A nanobody approaching this VOC domain-containing protein from Sphingomonadales faced a mixed chemical problem. The site joined helices, loops and strands, with greasy side chains lying among charged ones and exposed backbone groups. A binder had to cover the nonpolar parts without stranding the polar ones.

Target sequence: MAALLAGNSVDVGIVTNNEDAMIGFYCGILGLSLAGEATLPNGARIRRIACGQSVLRLYIPPSPVQPRPDEHWSAVAGLRYCAMRIDNLATVVDDCRREGVTIVQDVVEPRAGVSAALIADPDGNVIELMQVGNGKQQAE

Starting nanobody: QVQLQESGGGLVQAGGSLRLSCAASGSISSKYAITWYRQAPGKQREWVATMNKVDNLEYASSVEGRFTLSRDNAKNTVYLQMNSLKPEDTAVYYCNLIYRPNVYWGQGTQVTVSS

Predicted starting complex, target first:
Amino acid sequence: MAALLAGNSVDVGIVTNNEDAMIGFYCGILGLSLAGEATLPNGARIRRIACGQSVLRLYIPPSPVQPRPDEHWSAVAGLRYCAMRIDNLATVVDDCRREGVTIVQDVVEPRAGVSAALIADPDGNVIELMQVGNGKQQAE
Amino acid sequence: QVQLQESGGGLVQAGGSLRLSCAASGSISSKYAITWYRQAPGKQREWVATMNKVDNLEYASSVEGRFTLSRDNAKNTVYLQMNSLKPEDTAVYYCNLIYRPNVYWGQGTQVTVSS
């Protein structure tokens, strides 16, 4: 028996001690929309950030937890990055640079017709920003 | 460096309308997002609505169709128009401004809906 998917997307959960910084990054800098909040019975909170058909779920524990070790994303096994397809890669990367966002890898073209960069959120989680084709040169 | 002031709350009968304002002041030179929350006595904070920095709108299902966000860029103000108000909408309403890497909270405005 295989899972019968009811949707076209996968959501991502991010545990964080740094709620406001993370919201400022995903919603203030990247421009994604806050689209919900819940408080769980144990006092933890979930902030829902819309990312197309997917949701980034910021899980804020009821008491601070141990931060993730500061290791290069490819040095430790596990879920290590998320990818977002966008149409204005150069503009977003320039904006991230102006805001002091860590650029893990500047824009490269790993294969014909695909450009990508790696950035880090305030907790050091790696986000791949990927553009297929020429994108929308006028988007801001 | 950025300050928020909510206004427009008050007492209204069920079925009535109110318009809340969230006015931002200080050093604001680019686009920002506004999110409204509410908290009733003895209850947990509830997300109500979001206008992101490019004016995309999101509403909680409990208010969709009754509440409408709008923006006046000249006044750095976002409005929450609340129609068909119900006693269940009684709460302190807070605006939350997201301006590049920072998040700012207002002090709240009381909305009371009587039956």

All structures were computed, and each outcome came from comparing predicted interfaces, not from experiment. Residues are numbered sequentially along each chain, not by an antibody scheme. Every swap was in the nanobody, and each variant was compared with the parent sequence, the best design up to that point.

## Variant 1: positions 50 and 53

The swaps were T to V at position 50 and K to S at position 53, both in CDR2. T50 had hydrogen-bonded to the backbone of target L34, and K53 to that of target G28 and I29. The pair was predicted to weaken binding greatly, and no reliable arrangement emerged. Valine lacks threonine's hydroxyl and serine lacks lysine's reach, so either might have removed an anchor.

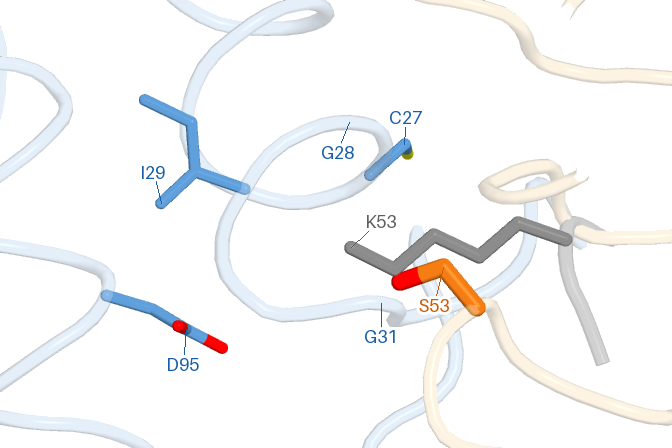
K to S at position 53 near target G28, I29 and G31, with the old side chain gray, the new one orange and target residues blue. In every panel, a dashed line is a polar contact in that particular model; the description keeps to bonds found in a majority of the models.

## Variant 2: positions 53 and 55

This variant carried K to I at position 53 and D to G at position 55. Besides its hydrogen bonds, K53 had rested against target G31; D55 had no lasting contact. Predicted binding was essentially unchanged, and the parent was kept. I53 still met G31, while CDR3 gained contacts with target G28, I29 and L34. Lysine's hydrogen bonds thus seemed dispensable here, casting suspicion on the earlier swap at 50.

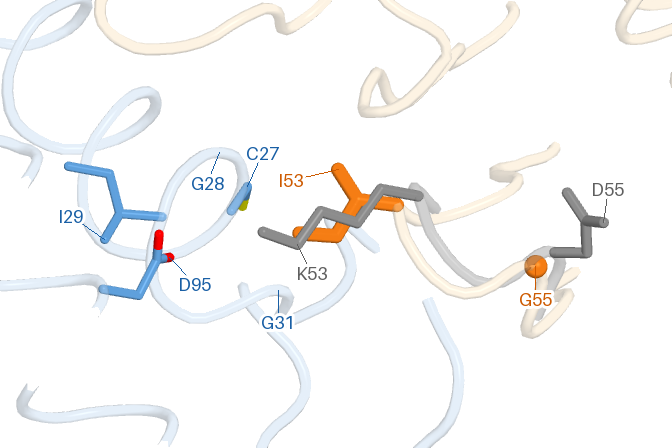
K to I at position 53 and D to G at position 55, with target G28, I29 and G31.

## Variant 3: positions 58 and 100

Next came E to Y at position 58 and, in CDR3, R to G at position 100. E58 had touched target A35, and R100 had formed salt bridges with target D95 and E99. The swaps were predicted to strengthen binding and were carried forward. Y58 spread across target S33, A35 and A50, whereas G100 only grazed the target. The ring's broader coverage may have outweighed the lost salt bridges, though neither swap was tested alone.

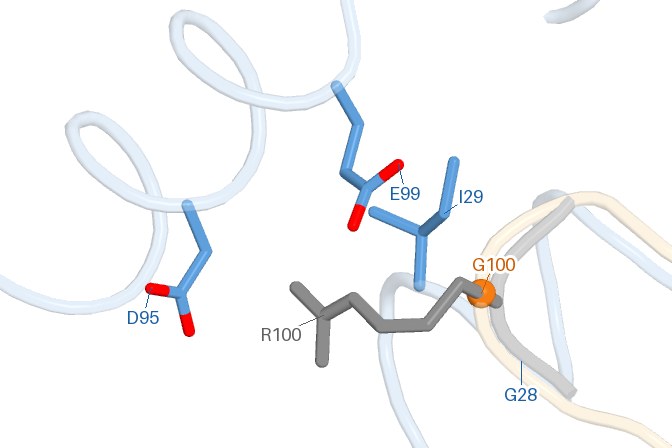
R to G at position 100, with target G28, I29, D95 and E99.

## Variant 4: positions 35 and 101

T to S at position 35, in CDR1, accompanied P to L at position 101. T35 had brushed target L34, and P101 had skimmed target D20, G24, I29 and E99. Modelled binding weakened sharply. S35 still brushed L34, and L101 actually gained packing against target F25 and I29, so the contacts did not explain the loss.

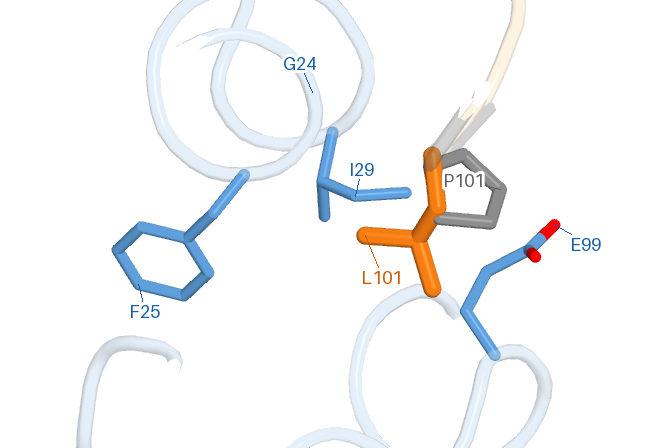
P to L at position 101, with target G24, F25, I29 and E99.

## Variant 5: positions 50 and 98

The swaps were T to M at position 50 and I to H at position 98. T50 had bonded to the backbone of target L34, and I98 had lain against target I23 and C27. Much weaker binding was predicted, with no dependable placement of the nanobody. Methionine again removed the hydroxyl, while histidine brought a polar ring to a nonpolar patch; either could have been responsible.

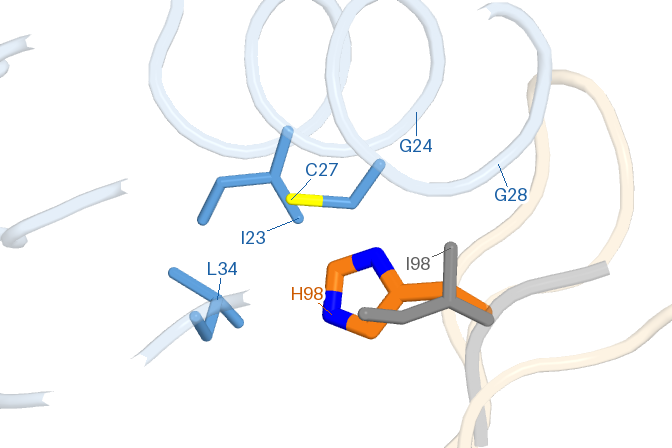
I to H at position 98, overlaid on the parent's pose, with target I23, C27 and L34.

## Variant 6: positions 31 and 52

This variant combined K to E at position 31 with N to Y at position 52. K31 had paired with target E140, and N52 had hydrogen-bonded to target S33. The combination was predicted to weaken binding severely and left the pose uncertain. Glutamate may have repelled E140, or tyrosine may have been too bulky beside S33.

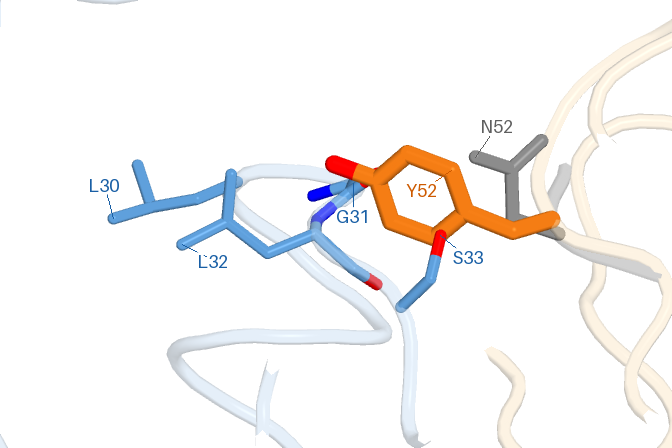
N to Y at position 52, overlaid on the parent's pose, with target G31, L32 and S33.

## Variant 7: positions 35, 101 and 103

Three swaps came together: T to E at position 35, P to R at position 101 and V to Y at position 103. T35 and P101 had made only glancing contacts, while V103 had sat against target D20 and I23. Predicted binding fell steeply, and no trustworthy complex formed. Charges near target L34 and I29, or crowding at I23, were possible causes.

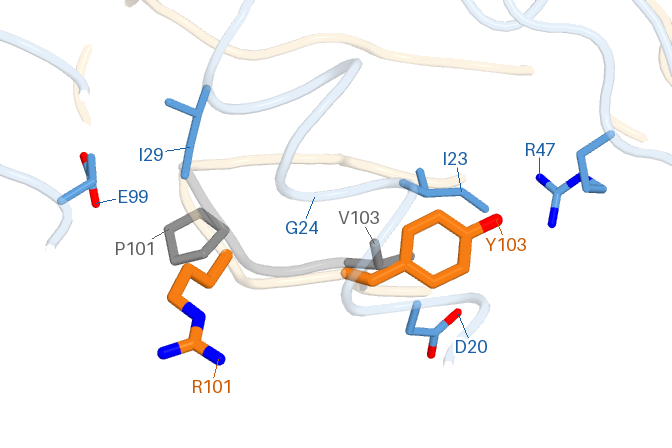
V to Y at position 103 and P to R at position 101, overlaid on the parent's pose, with target D20, I23 and I29.

## Variant 8: positions 31 and 101

K to R at position 31 was paired with P to G at position 101. K31 had held the salt bridge to target E140, and P101 had lightly touched the helix around target G24. The swaps were predicted to weaken binding greatly. R31 kept the charge but no steady contact, and G101 only grazed target G24 and I29. The missing bridge or a more flexible CDR3 might have been the cause.

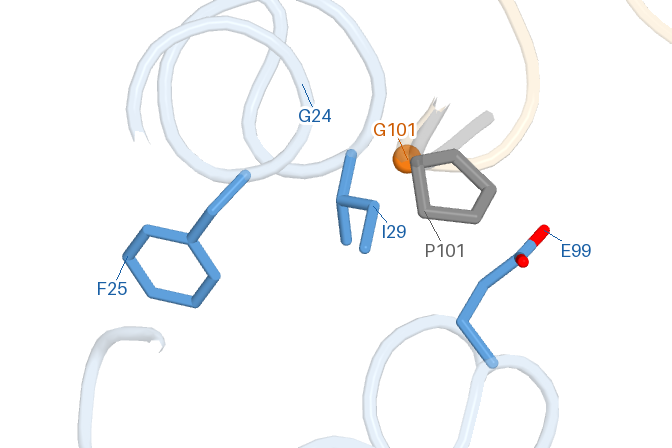
P to G at position 101, with target G24, F25, I29 and E99.

## Variant 9: positions 58 and 101

The swaps were Y to N at position 58 and P to W at position 101. Y58 had covered target S33, A35 and A50, while P101 had scarcely engaged the target. Predicted binding strengthened, making this the parent sequence. N58 packed only against A35, but W101 lay against target F25, I29 and V101 and hydrogen-bonded to the backbone of target E99. Tryptophan was the likelier contributor, since its large ring offers both nonpolar surface and a hydrogen-bond donor, which leucine lacks.

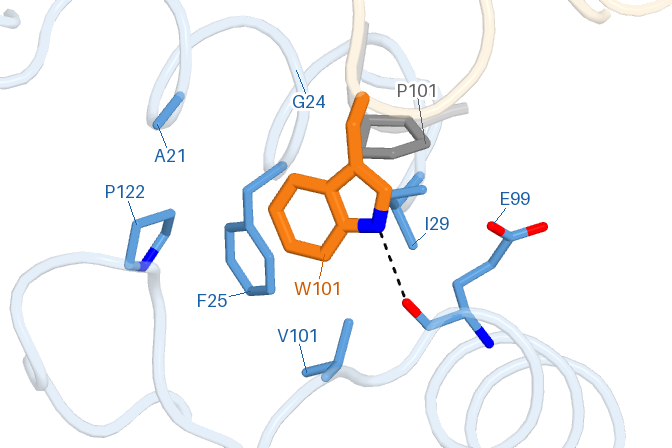
P to W at position 101, with target F25, I29, E99 and V101.

## Variant 10: positions 52 and 98

N to S at position 52 came with I to L at position 98. N52 had hydrogen-bonded to target S33 and the G31 backbone; I98 had touched target I23, C27 and L34. The pair was predicted to weaken binding. S52 made neither bond, L98 exchanged L34 for target G28, and T50 lost its backbone bond. Even these conservative swaps apparently shifted the fit along the strand.

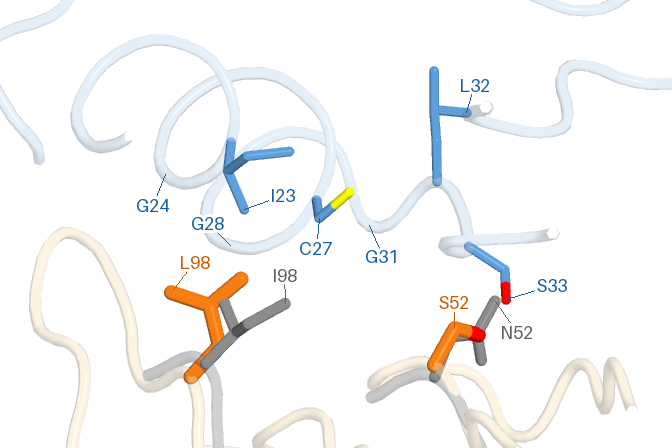
I to L at position 98 and N to S at position 52, with target I23, C27, G31 and S33.

## Variant 11: positions 34, 35 and 100

This variant introduced I to M at position 34, T to V at position 35 and G to R at position 100. I34 had no steady contact, T35 had brushed target L34, and G100 had grazed target G24, G28 and I29. Stronger binding was predicted, and all three swaps were retained. V35 packed against target L34, R100 regained its salt bridge with target E99, and M34 made no lasting contact. A nonpolar partner for leucine and a counter-charge for glutamate both plausibly helped.

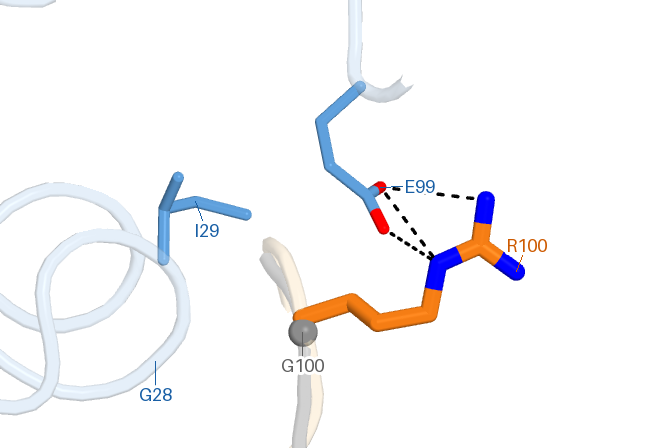
G to R at position 100, with target G28, I29 and E99.

## Variant 12: positions 98 and 101

The swaps were I to Y at position 98 and W to T at position 101. I98 had met target I23, C27 and L34, and W101 had covered target F25, I29 and V101. Binding was predicted to weaken markedly. Y98 retained only I23, and T101 only I29, without the bond to the target E99 backbone. Tyrosine probably fitted poorly, and threonine seemed too small for its patch.

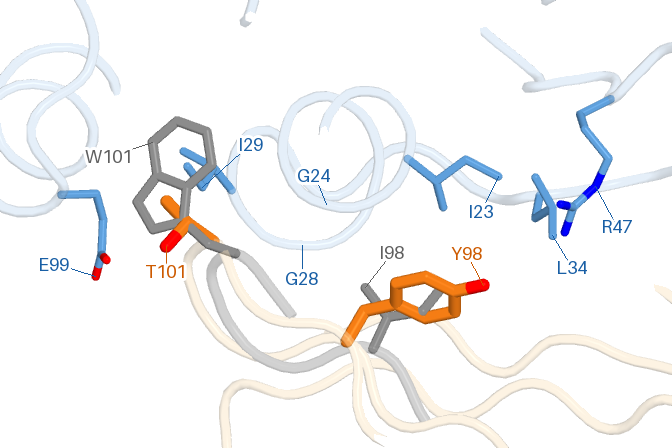
W to T at position 101 and I to Y at position 98, with target I23, I29, L34 and E99.

## Variant 13: positions 52 and 100

N to G at position 52 was combined with R to E at position 100. N52 had bonded to target G31 and S33, and R100 had paired with target E99. The computed result was far weaker binding. G52 hardly reached S33, and E100 set a negative charge beside E99. Repulsion probably compounded the loss of contact at 52.

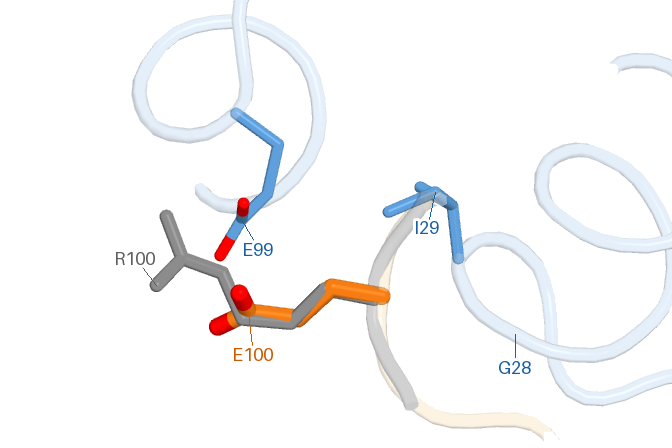
R to E at position 100, with target G28, I29 and E99.

## Variant 14: positions 100 and 101

Here the swaps were R to G at position 100 and W to P at position 101. The old residues had engaged target E99 and the patch around target F25. The change was predicted to weaken binding. G100 and P101 merely skimmed the surface, supporting the value of arginine and tryptophan as a pair without separating their contributions.

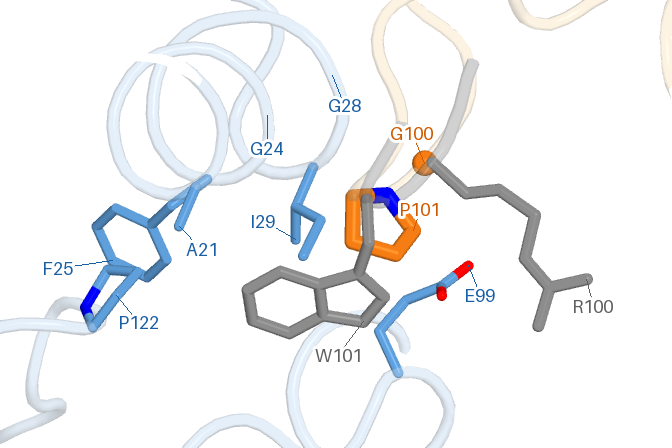
W to P at position 101 and R to G at position 100, with target F25, I29 and E99.

## Variant 15: positions 35, 52 and 58

This variant carried V to I at position 35, N to T at position 52 and N to S at position 58. V35 had touched target L34, both asparagines had bonded to target S33, and N52 also to target G31. Predicted binding stayed about level, and the parent stood. I35 and S58 made only faint contacts, while T52 packed against S33 without hydrogen bonds. Those bonds therefore appeared nonessential, perhaps offset by T50 regaining packing with target L34.

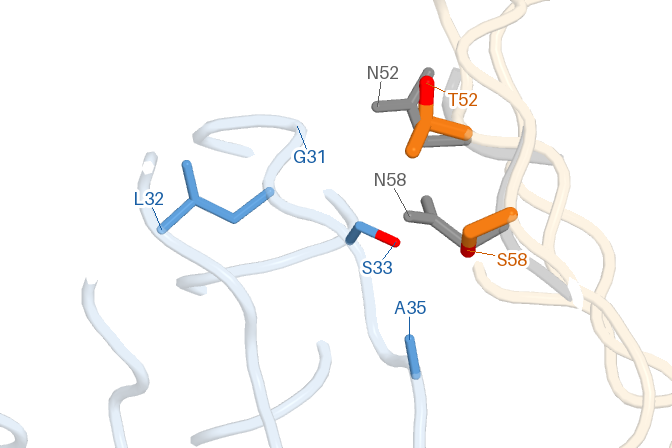
N to T at position 52 and N to S at position 58, with target G31, S33 and A35.

## Variant 16: positions 96 and 100

The swaps were N to W at position 96 and R to L at position 100. N96 had grazed target L34 and R47, and R100 had bridged to target E99. Weaker binding was predicted. W96 only brushed R47, and L100 touched target I29 and E99 without pairing the charge. The added bulk apparently did not compensate for the salt bridge.

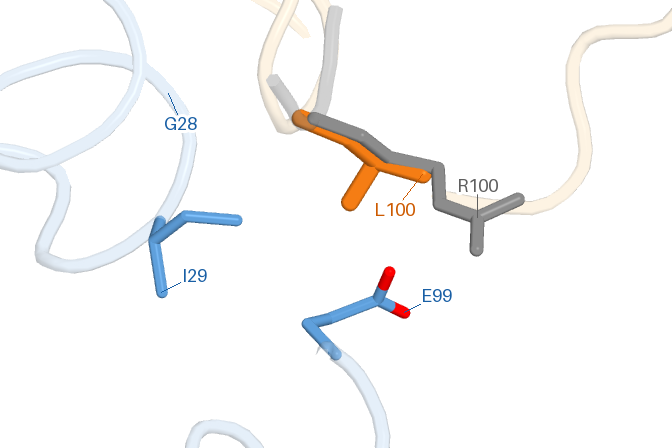
R to L at position 100, with target G28, I29 and E99.

## What the predictions favored

Variant 11 was the best design, with a confidently modelled interface and much stronger predicted binding than the start. Its net swaps were I to M at position 34, T to V at 35, E to N at 58 and P to W at 101.

Final nanobody: QVQLQESGGGLVQAGGSLRLSCAASGSISSKYAMVWYRQAPGKQREWVATMNKVDNLNYASSVEGRFTLSRDNAKNTVYLQMNSLKPEDTAVYYCNLIYRWNVYWGQGTQVTVSS

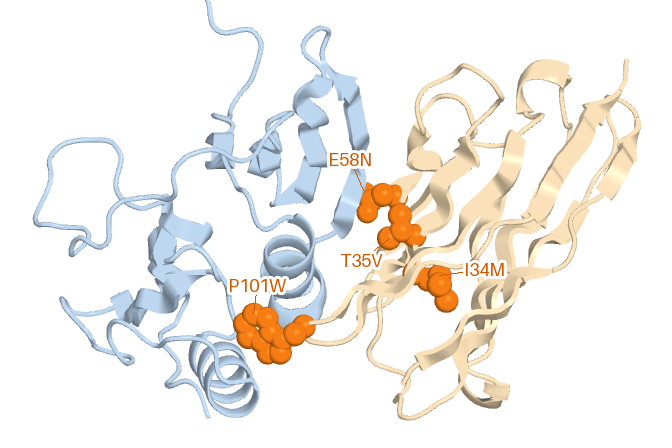
The final complex, with the target pale blue, the nanobody pale orange and side chains differing from the start as orange spheres.

Because swaps were always grouped, individual preferences remained inferences. On the helical side, the predictions favored tryptophan at 101 against target F25, I29 and V101, arginine at 100 beside target E99, and compact branched residues, I98 and V103, against target I23.

Along the strand, they favored a small nonpolar residue at 35 against target L34 and threonine at 50 to bond with its backbone. Position 52 accepted asparagine or threonine, while 53 and 58 were more permissive. Framework Y37, R45 and W47, never varied, met target A35 through E37.

The predictions argued against removing the hydroxyl at 50, replacing lysine at 31, putting rings at 52, 98 or 103, shrinking the tryptophan at 101, or facing target E99 with another negative charge.